# Fitting a nanobody to ClpS

The site on the bacterial ATP-dependent Clp protease adapter protein ClpS poses a mixed chemical problem. Hydrophobic side chains on helices lie beside a polar, acidic loop, so a binder must cover the greasy surface while compensating polar groups for the water they lose.

All structures and outcomes here are computed rather than measured, and experiments might disagree with them.

Target sequence: MSLNEPSIKQRTSSKVEKKEGYPPMYRVVLHNDDYTTMEFVVQILITVFGKSLEKASIIMLNIHKQGKGICGSYTREVAETKVNTVHHLAREQGFPLKSTMEKE

Starting nanobody (VHH): QVQLVESGGGMVQPGGSLRLSCAASGFTVSKSIMSWVRRAPGKGPEWVSDILPIFNLTYYADSVKGRFTISRDNAKNTLYLQMNSLKPEDTALYYCVKINSETISGLESWGQGTQVTVSS

Co-folded model of the target and the binder:
């Protein structure tokens, strides 16, 4: 069918716990813009998201061609940290690179 | 200044083969992201294959994987698309495309295209 993404296994609460279960997963996304360099995006994908050069290049091309690229699936807190790290590193270099996270 | 000239298209029967060429000038093919894009009648563009300068990484659309091969000849500054096991759905105008790789929304330079027609 489609690309094999980490699947949503089940929902769990994020704050109030009534029962134990698998935490919900969030995919982190990078969005296209007119100013961020392809080289910087590849470096972000390698350093923040742990991608090989080959996989980072695929995701970068998807951002160019499709407007966005999926970087990985993480627990909420890890996804939040990754989004914030991307924004911090991008702004240090003067790039407007946007990252978001979405519940799977 | 950037010029891309495609050739090698034509009419071929199903199951046949063609090799498309793209002669490039005004830039170095081996240092650029290069792509083949096709446009079938009444349809929007479909990205068929890409070749990147780093490690000659190549990618293919699922519809052509295993049948098409992208390559380049650095001495001739030329990009190629070897198309085998052609099917009627491969009928399209095929474009050579250079992706300007400075920014992630970088501009594309397109050739004029070469027609491929697969029919009995």
């Amino acid at each position: 069918m489609s690309l094999n993404e980490p699947s949503i296994k089940q929902r769990t609460s994020s704050k109030v716990e009534k029962k134990e279960g698998y935490p919900p997963m969030y995919r982190v996304v990078l969005h296209n813009d007119d100013y961020t360099t392809m080289e910087f995006v590849v470096q972000i994908l390698i350093t923040v998201f742990g991608k090989s050069l080959e996989k980072a290049s695929i995701i970068m091309l998807n951002i160019h061609k499709q407007g966005k690229g999926i970087c990985g699936s993480y627990t909420r807190e890890v996804a939040e940290t990754k989004v914030n790290t991307v924004h911090h590193l991008a702004r240090e270099q003067g790039f407007p690179l946007k990252s978001t996270m979405e519940k799977e | 200044q950037v010029q891309l000239v495609e050739s090698g298209g034509g009419m071929v029967q199903p199951g046949g083969s063609l090799r498309l060429s793209c002669a490039a000038s005004g830039f170095t093919v081996s240092k650029s992201i290069m792509s083949w894009v096709r446009r079938a009648p009444g349809k929007g563009p479909e990205w068929v294959s890409d070749i990147l300068p780093i490690f000659n990484l190549t990618y293919y659309a699922d519809s052509v994987k295993g049948r098409f091969t992208i390559s380049r000849d650095n001495a001739k500054n030329t990009l190629y698309l070897q198309m085998n096991s052609l099917k009627p759905e491969d009928t399209a105008l095929y474009y050579c495309v250079k992706i300007n790789s400075e920014t992630i929304s970088g501009l594309e330079s397109w050739g004029q295209g070469t027609q491929v027609t697969v029919s009995s």

Numbering is sequential along each chain and follows no antibody scheme. Each design is built on, and compared with, the best one so far, called the template.

## Design 1

Q: Is the I104T/G106R design predicted to bind better or worse than the template?

A: Far worse. In CDR3, binder I104 nestles against target N32, D33, M38 and V41, while binder G106 only grazes target H64. After the substitutions, no reliable binding arrangement emerges. Lost hydrophobic surface or the bulk of arginine could be responsible, and this pair cannot separate them.

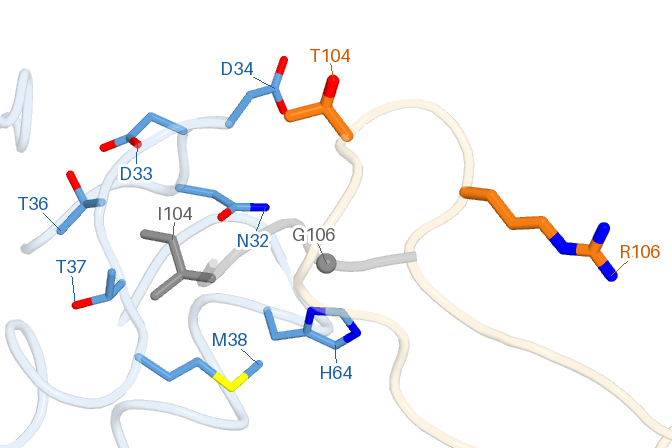
I104T/G106R is laid onto the template's pose near target N32, D33, M38 and H64, with old side chains gray, new ones orange and target residues blue. Here and below, any dashes link polar atoms that lie close in one sampled model; the text follows the consensus of the predictions, so the two can differ.

## Design 2

Q: Imagine the template changed only by S32A/S105G. How does its affinity compare?

A: Predicted affinity is far higher, and this design becomes the template. Binder position 32, in CDR1, has no consistent target contact before or after. In CDR3, glycine gives up serine's side-chain hydrogen bonds to target D33 and D34 and its packing against D34, but keeps the backbone bonds to N32 and D33.

Its neighbours gain: binder T103 now bonds to the target D34 backbone and touches T36, and binder I104 reaches target I63. Removing the side chain plausibly lets the loop settle closer, although S32A may also contribute.

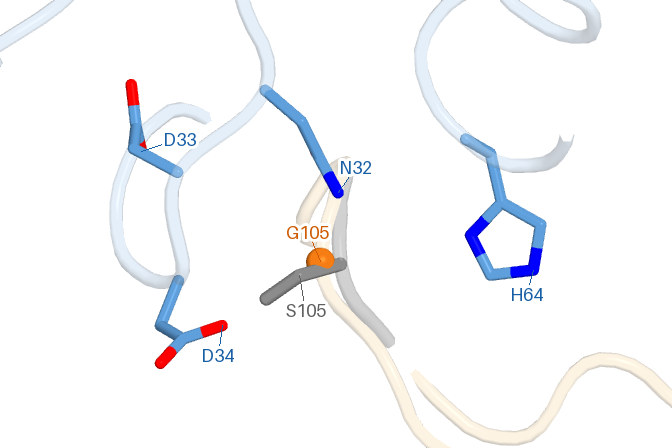
S105G is shown with target N32, D33, D34 and H64.

## Design 3

Q: What consequence does I104N have for binding?

A: Modelled binding becomes much weaker. The template's I104 fills a pocket lined by target N32, D33, T36, M38, V41 and I63, with its backbone hydrogen-bonded to target T36 and H64. With asparagine, the binder cannot be placed with confidence. The two side chains are similar in size, which suggests that a polar amide suits the hydrophobic lining poorly.

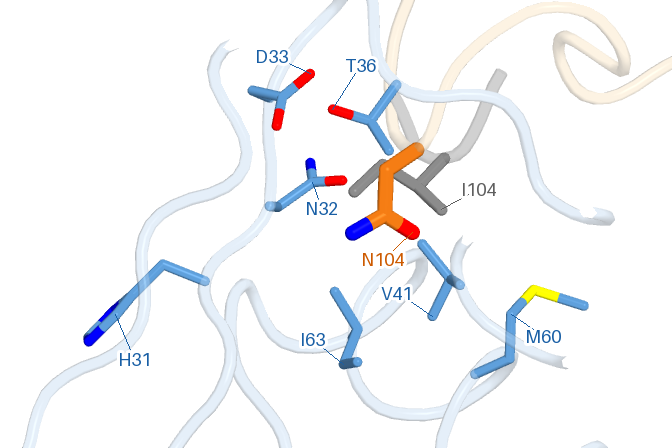
I104N is shown among target N32, D33, T36, V41 and I63.

## Design 4

Q: What is the predicted binding consequence of I99Q?

A: Decline, and a large one. Binder I99, in CDR3, rests against target H64. Glutamine keeps that contact, hydrogen-bonds to H64 and also touches target M38, so the contacts do not explain the loss. Burying the amide may cost more than its hydrogen bonding repays.

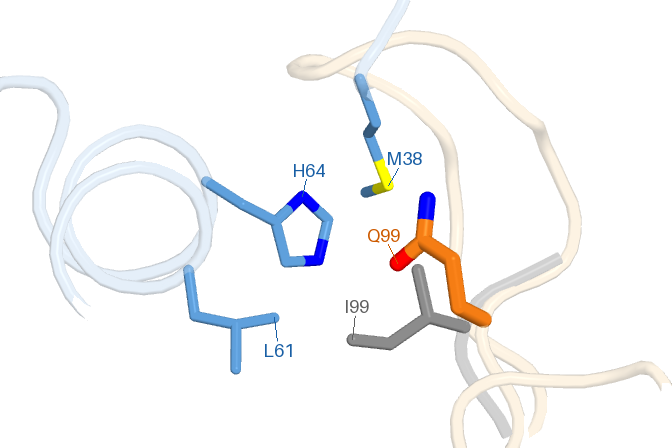
I99Q is shown with target M38, L61 and H64.

## Design 5

Q: How does L52I/E102D affect the thermodynamic favourability of binding?

A: It is computed to stay about the same, so the template is kept. In CDR2, L52 skims target S57 and L61, whereas isoleucine packs against L61. In CDR3, aspartate preserves E102's backbone hydrogen bond with target M38, which needs no particular side-chain length. Binder F55 gains contact with target V42 while binder I33 loses target L61, so small gains and losses may cancel.

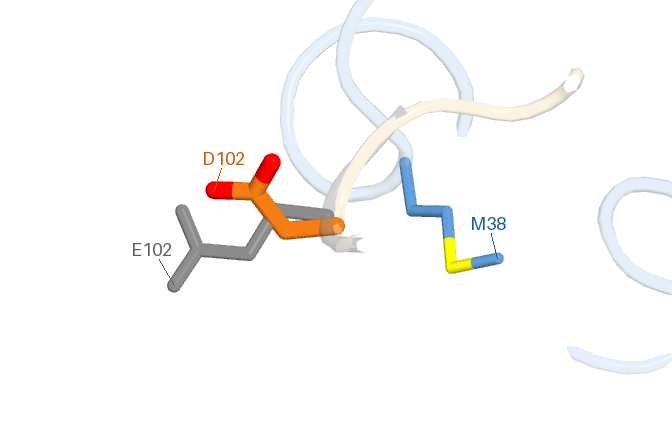
E102D is shown beside target M38.

## Design 6

Q: Is G105Y positive, negative or null for affinity?

A: Strongly negative, by prediction. Binder G105 holds its backbone against target N32 and D33, and with tyrosine no convincing complex forms. An aromatic ring probably cannot fit where the loop runs so close to the target.

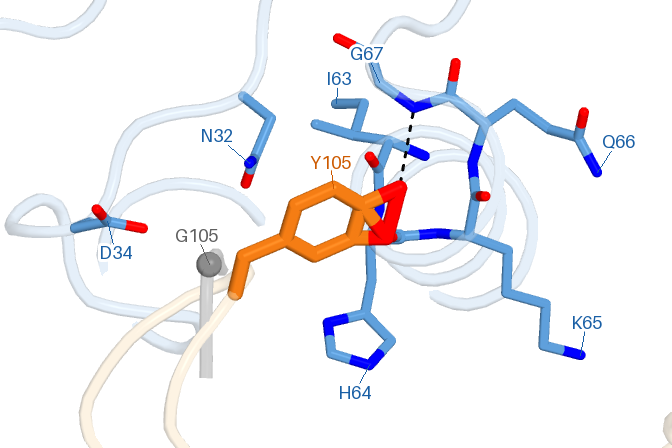
G105Y is shown near target N32, D34, H64 and K65.

## Design 7

Q: Is the G105D design expected to bind better or worse than the template?

A: Far worse. Where glycine bonds to target N32 and D33, aspartate leaves the binder without a dependable placement. Crowding is again a likely cause, perhaps compounded by repulsion from target D33 and D34.

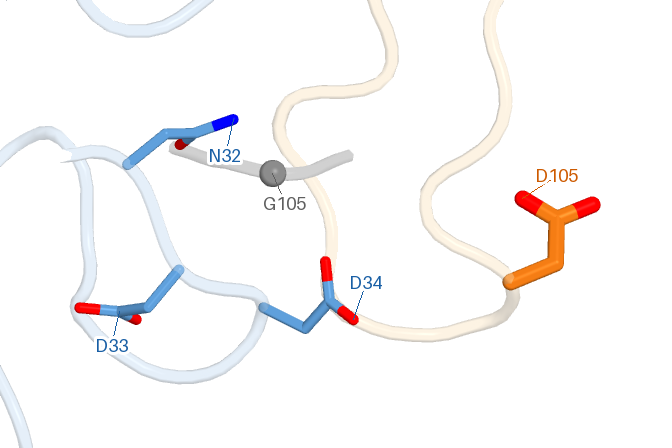
G105D is laid onto the template's pose beside target N32, D33 and D34.

## Design 8

Q: Suppose the binder differs from the template only by I33F/T103I. How does its affinity compare?

A: Predicted affinity is much lower. In CDR1, phenylalanine keeps I33's contact with target M38 but trades L61 for M60. In CDR3, isoleucine still lies along target D34, Y35 and T36 and adds T37, yet it lacks threonine's hydroxyl for bonding to the D34 backbone. That lost bond, the larger ring or both could account for the drop.

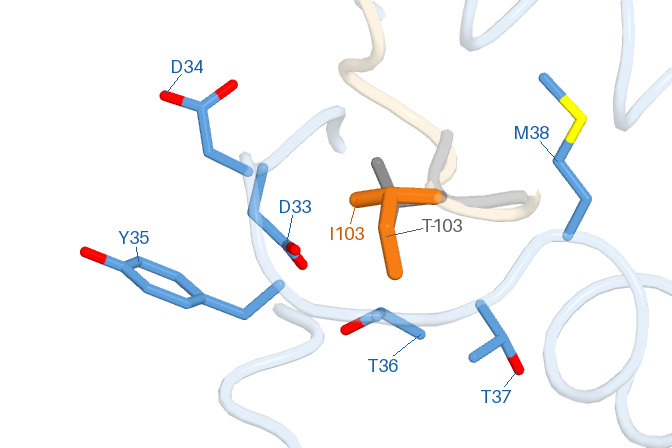
T103I is shown with target D34, Y35, T36 and T37.

## Design 9

Q: What does G105A do to binding?

A: Modelled binding becomes weaker. Alanine retains the backbone bonds to target N32 and D33 and adds contact with D34. However, binder T103 loses its bond to the target D34 backbone, and both T103 and I104 stop packing against target T36. Even a methyl group appears to push the neighbouring residues out of their seat.

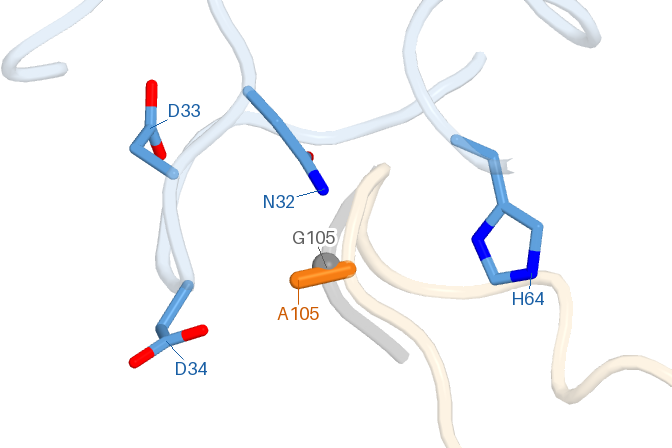
G105A is shown with target N32, D33, D34 and H64.

## Design 10

Q: Which word describes the predicted effect of F55M/G105S on binding?

A: Decline. In CDR2, F55 leans on target L53, which methionine only brushes. Serine recovers its hydrogen bonds to target D33 and D34, but binder T103 and I104 lose the same contacts as with alanine. The echo suggests that serine's bonds do not repay the disturbed loop, though F55M may share the cost.

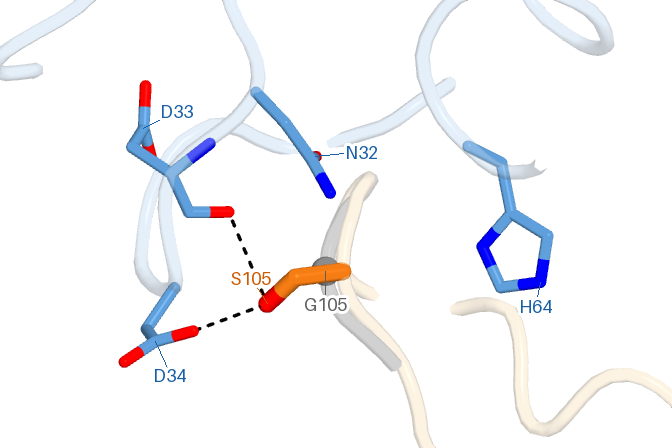
G105S is shown with target N32, D33, D34 and H64.

## Design 11

Q: What happens to the favourability of binding with E102I/I104H?

A: It is computed to fall sharply. In the template, E102 bonds backbone to backbone with target M38 and I104 occupies the pocket, but this design has no trustworthy bound position. A flat, polar histidine may fit the pocket badly, although the effect of E102I cannot be separated out.

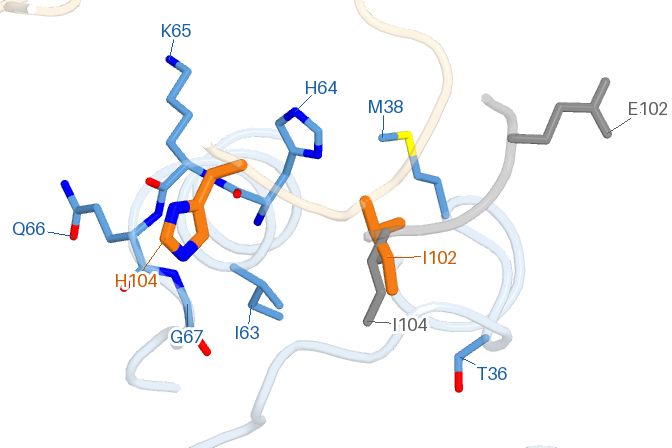
E102I/I104H is laid onto the template's pose near target T36, M38, I63 and H64.

## Design 12

Q: Does I104Y rate as positive, negative or null for affinity?

A: The prediction is strongly negative. Isoleucine's fit against target M38, V41 and I63 gives way to an uncertain placement of the binder. Tyrosine offers ample hydrophobic surface, so the pocket seems to select for size and shape as well.

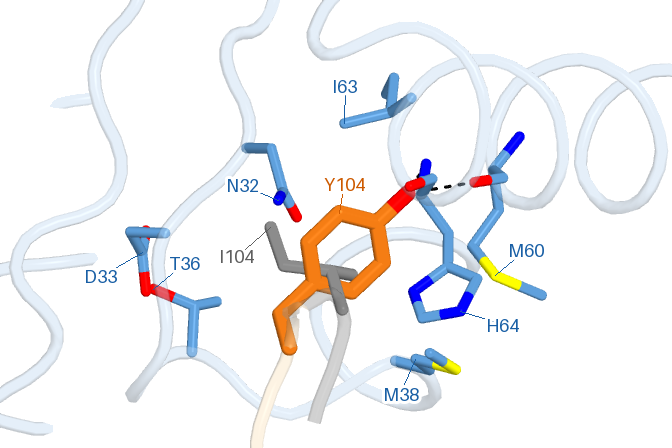
I104Y is shown among target N32, D33, T36, M38 and I63.

## Design 13

Q: Is the D50E/L52N design predicted to bind better or worse than the template?

A: Far worse. In CDR2, D50 forms a salt bridge with target K65 and sits against L61. Glutamate carries the same charge, yet loses the bridge and hardly meets L61. Asparagine at binder position 52 exchanges faint contact with target S57 and L61 for faint contact with M60. The lost salt bridge is a plausible cause, but neither substitution is tested alone.

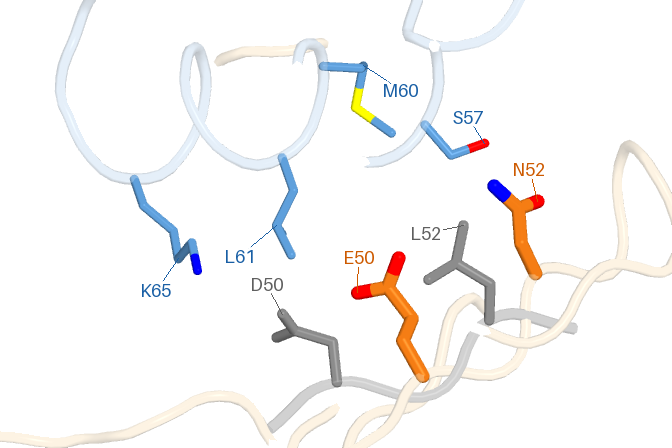
D50E/L52N is shown with target S57, M60, L61 and K65.

## Design 14

Q: Picture the template with only I104A changed. How does its affinity compare?

A: Expected affinity is far lower, and no well-defined complex emerges. Alanine is nonpolar but presumably too short to reach target M38, V41 and I63 as isoleucine does. The pocket apparently needs to be filled.

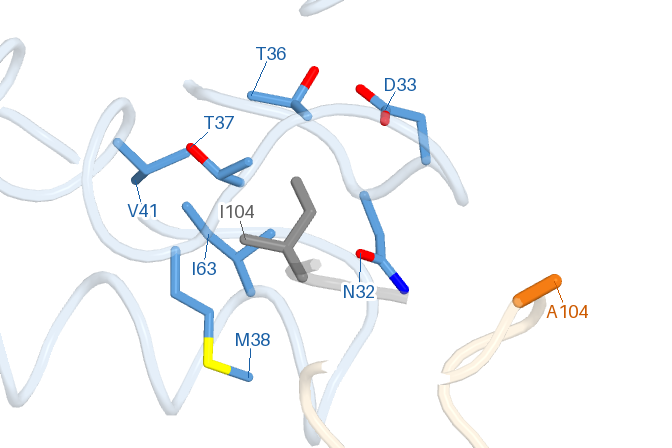
I104A is laid onto the template's pose among target T36, M38, V41 and I63.

## Design 15

Q: What follows for binding from T103N/E108T?

A: Predicted binding becomes much weaker. Both substitutions lie in CDR3. Asparagine keeps contact with target Y35 but loses T103's packing against D34 and T36 and its bond to the D34 backbone. The shorter threonine loses E108's hydrogen bond to target H64 and scarcely reaches it. Either loss could matter.

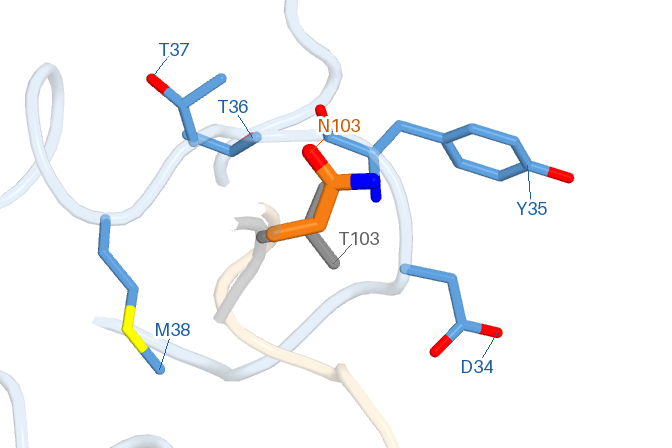
T103N is shown with target D34, Y35 and T36.

## Design 16

Q: How is the favourability of binding affected by F55R?

A: It is computed to go up, and this design becomes the template. In CDR2, arginine rests against target L53 as phenylalanine does, so that contact does not explain the gain. Its charge may complement nearby target E54, but no salt bridge is seen.

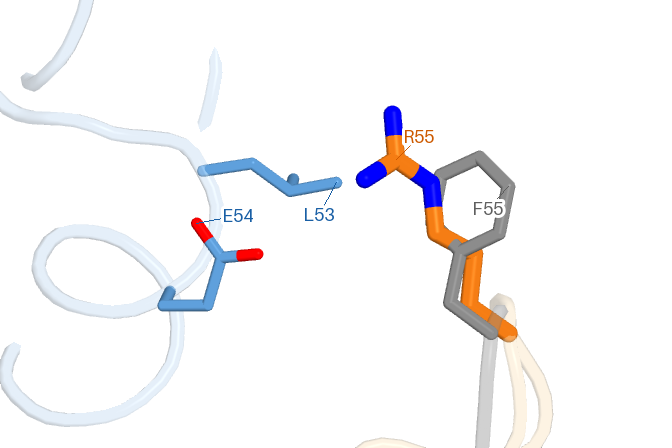
F55R is shown beside target L53 and E54.

## The resulting binder

The best design carries S32A/F55R/S105G. It is predicted to bind far better than the starting nanobody, with a confidently modelled interface.

Final sequence: QVQLVESGGGMVQPGGSLRLSCAASGFTVSKAIMSWVRRAPGKGPEWVSDILPIRNLTYYADSVKGRFTISRDNAKNTLYLQMNSLKPEDTALYYCVKINSETIGGLESWGQGTQVTVSS

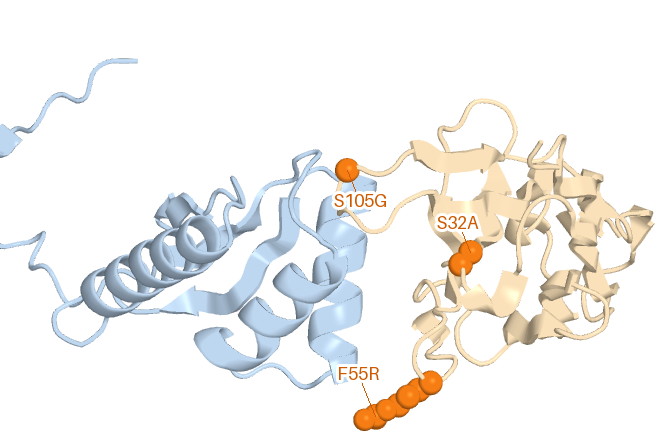
The whole final complex is shown with the target pale blue, the binder pale orange and the side chains that differ from the start as orange spheres.

## What ClpS wants from a binder

The predictions favour a CDR3 that lies close against the target loop from N32 to T36. Binder position 104 needs a hydrophobic side chain that fits the pocket, and isoleucine outperforms the smaller, polar and aromatic alternatives tried. Glycine is preferred at 105, where the backbone does the bonding. Beside these, binder T103 bonds to the target D34 backbone, and the backbone of binder position 102, as glutamate or aspartate, pairs with target M38.

Around this core, the favoured design keeps binder I99 and E108 against target H64, and binder I33 against target M38 and L61. Binder D50 and W47 meet target K65, while binder L57 and Y59 cover the helix around target E54. Arginine is preferred to phenylalanine at binder position 55.

The predictions argue against adding a side chain at binder position 105, replacing I104 or putting glutamine at 99. Paired substitutions also suggest caution about giving up the polar contacts of binder D50, T103 and E108. An extra hydrogen bond is no guarantee of better predicted binding, so judge each substitution by what its neighbours gain or lose as well.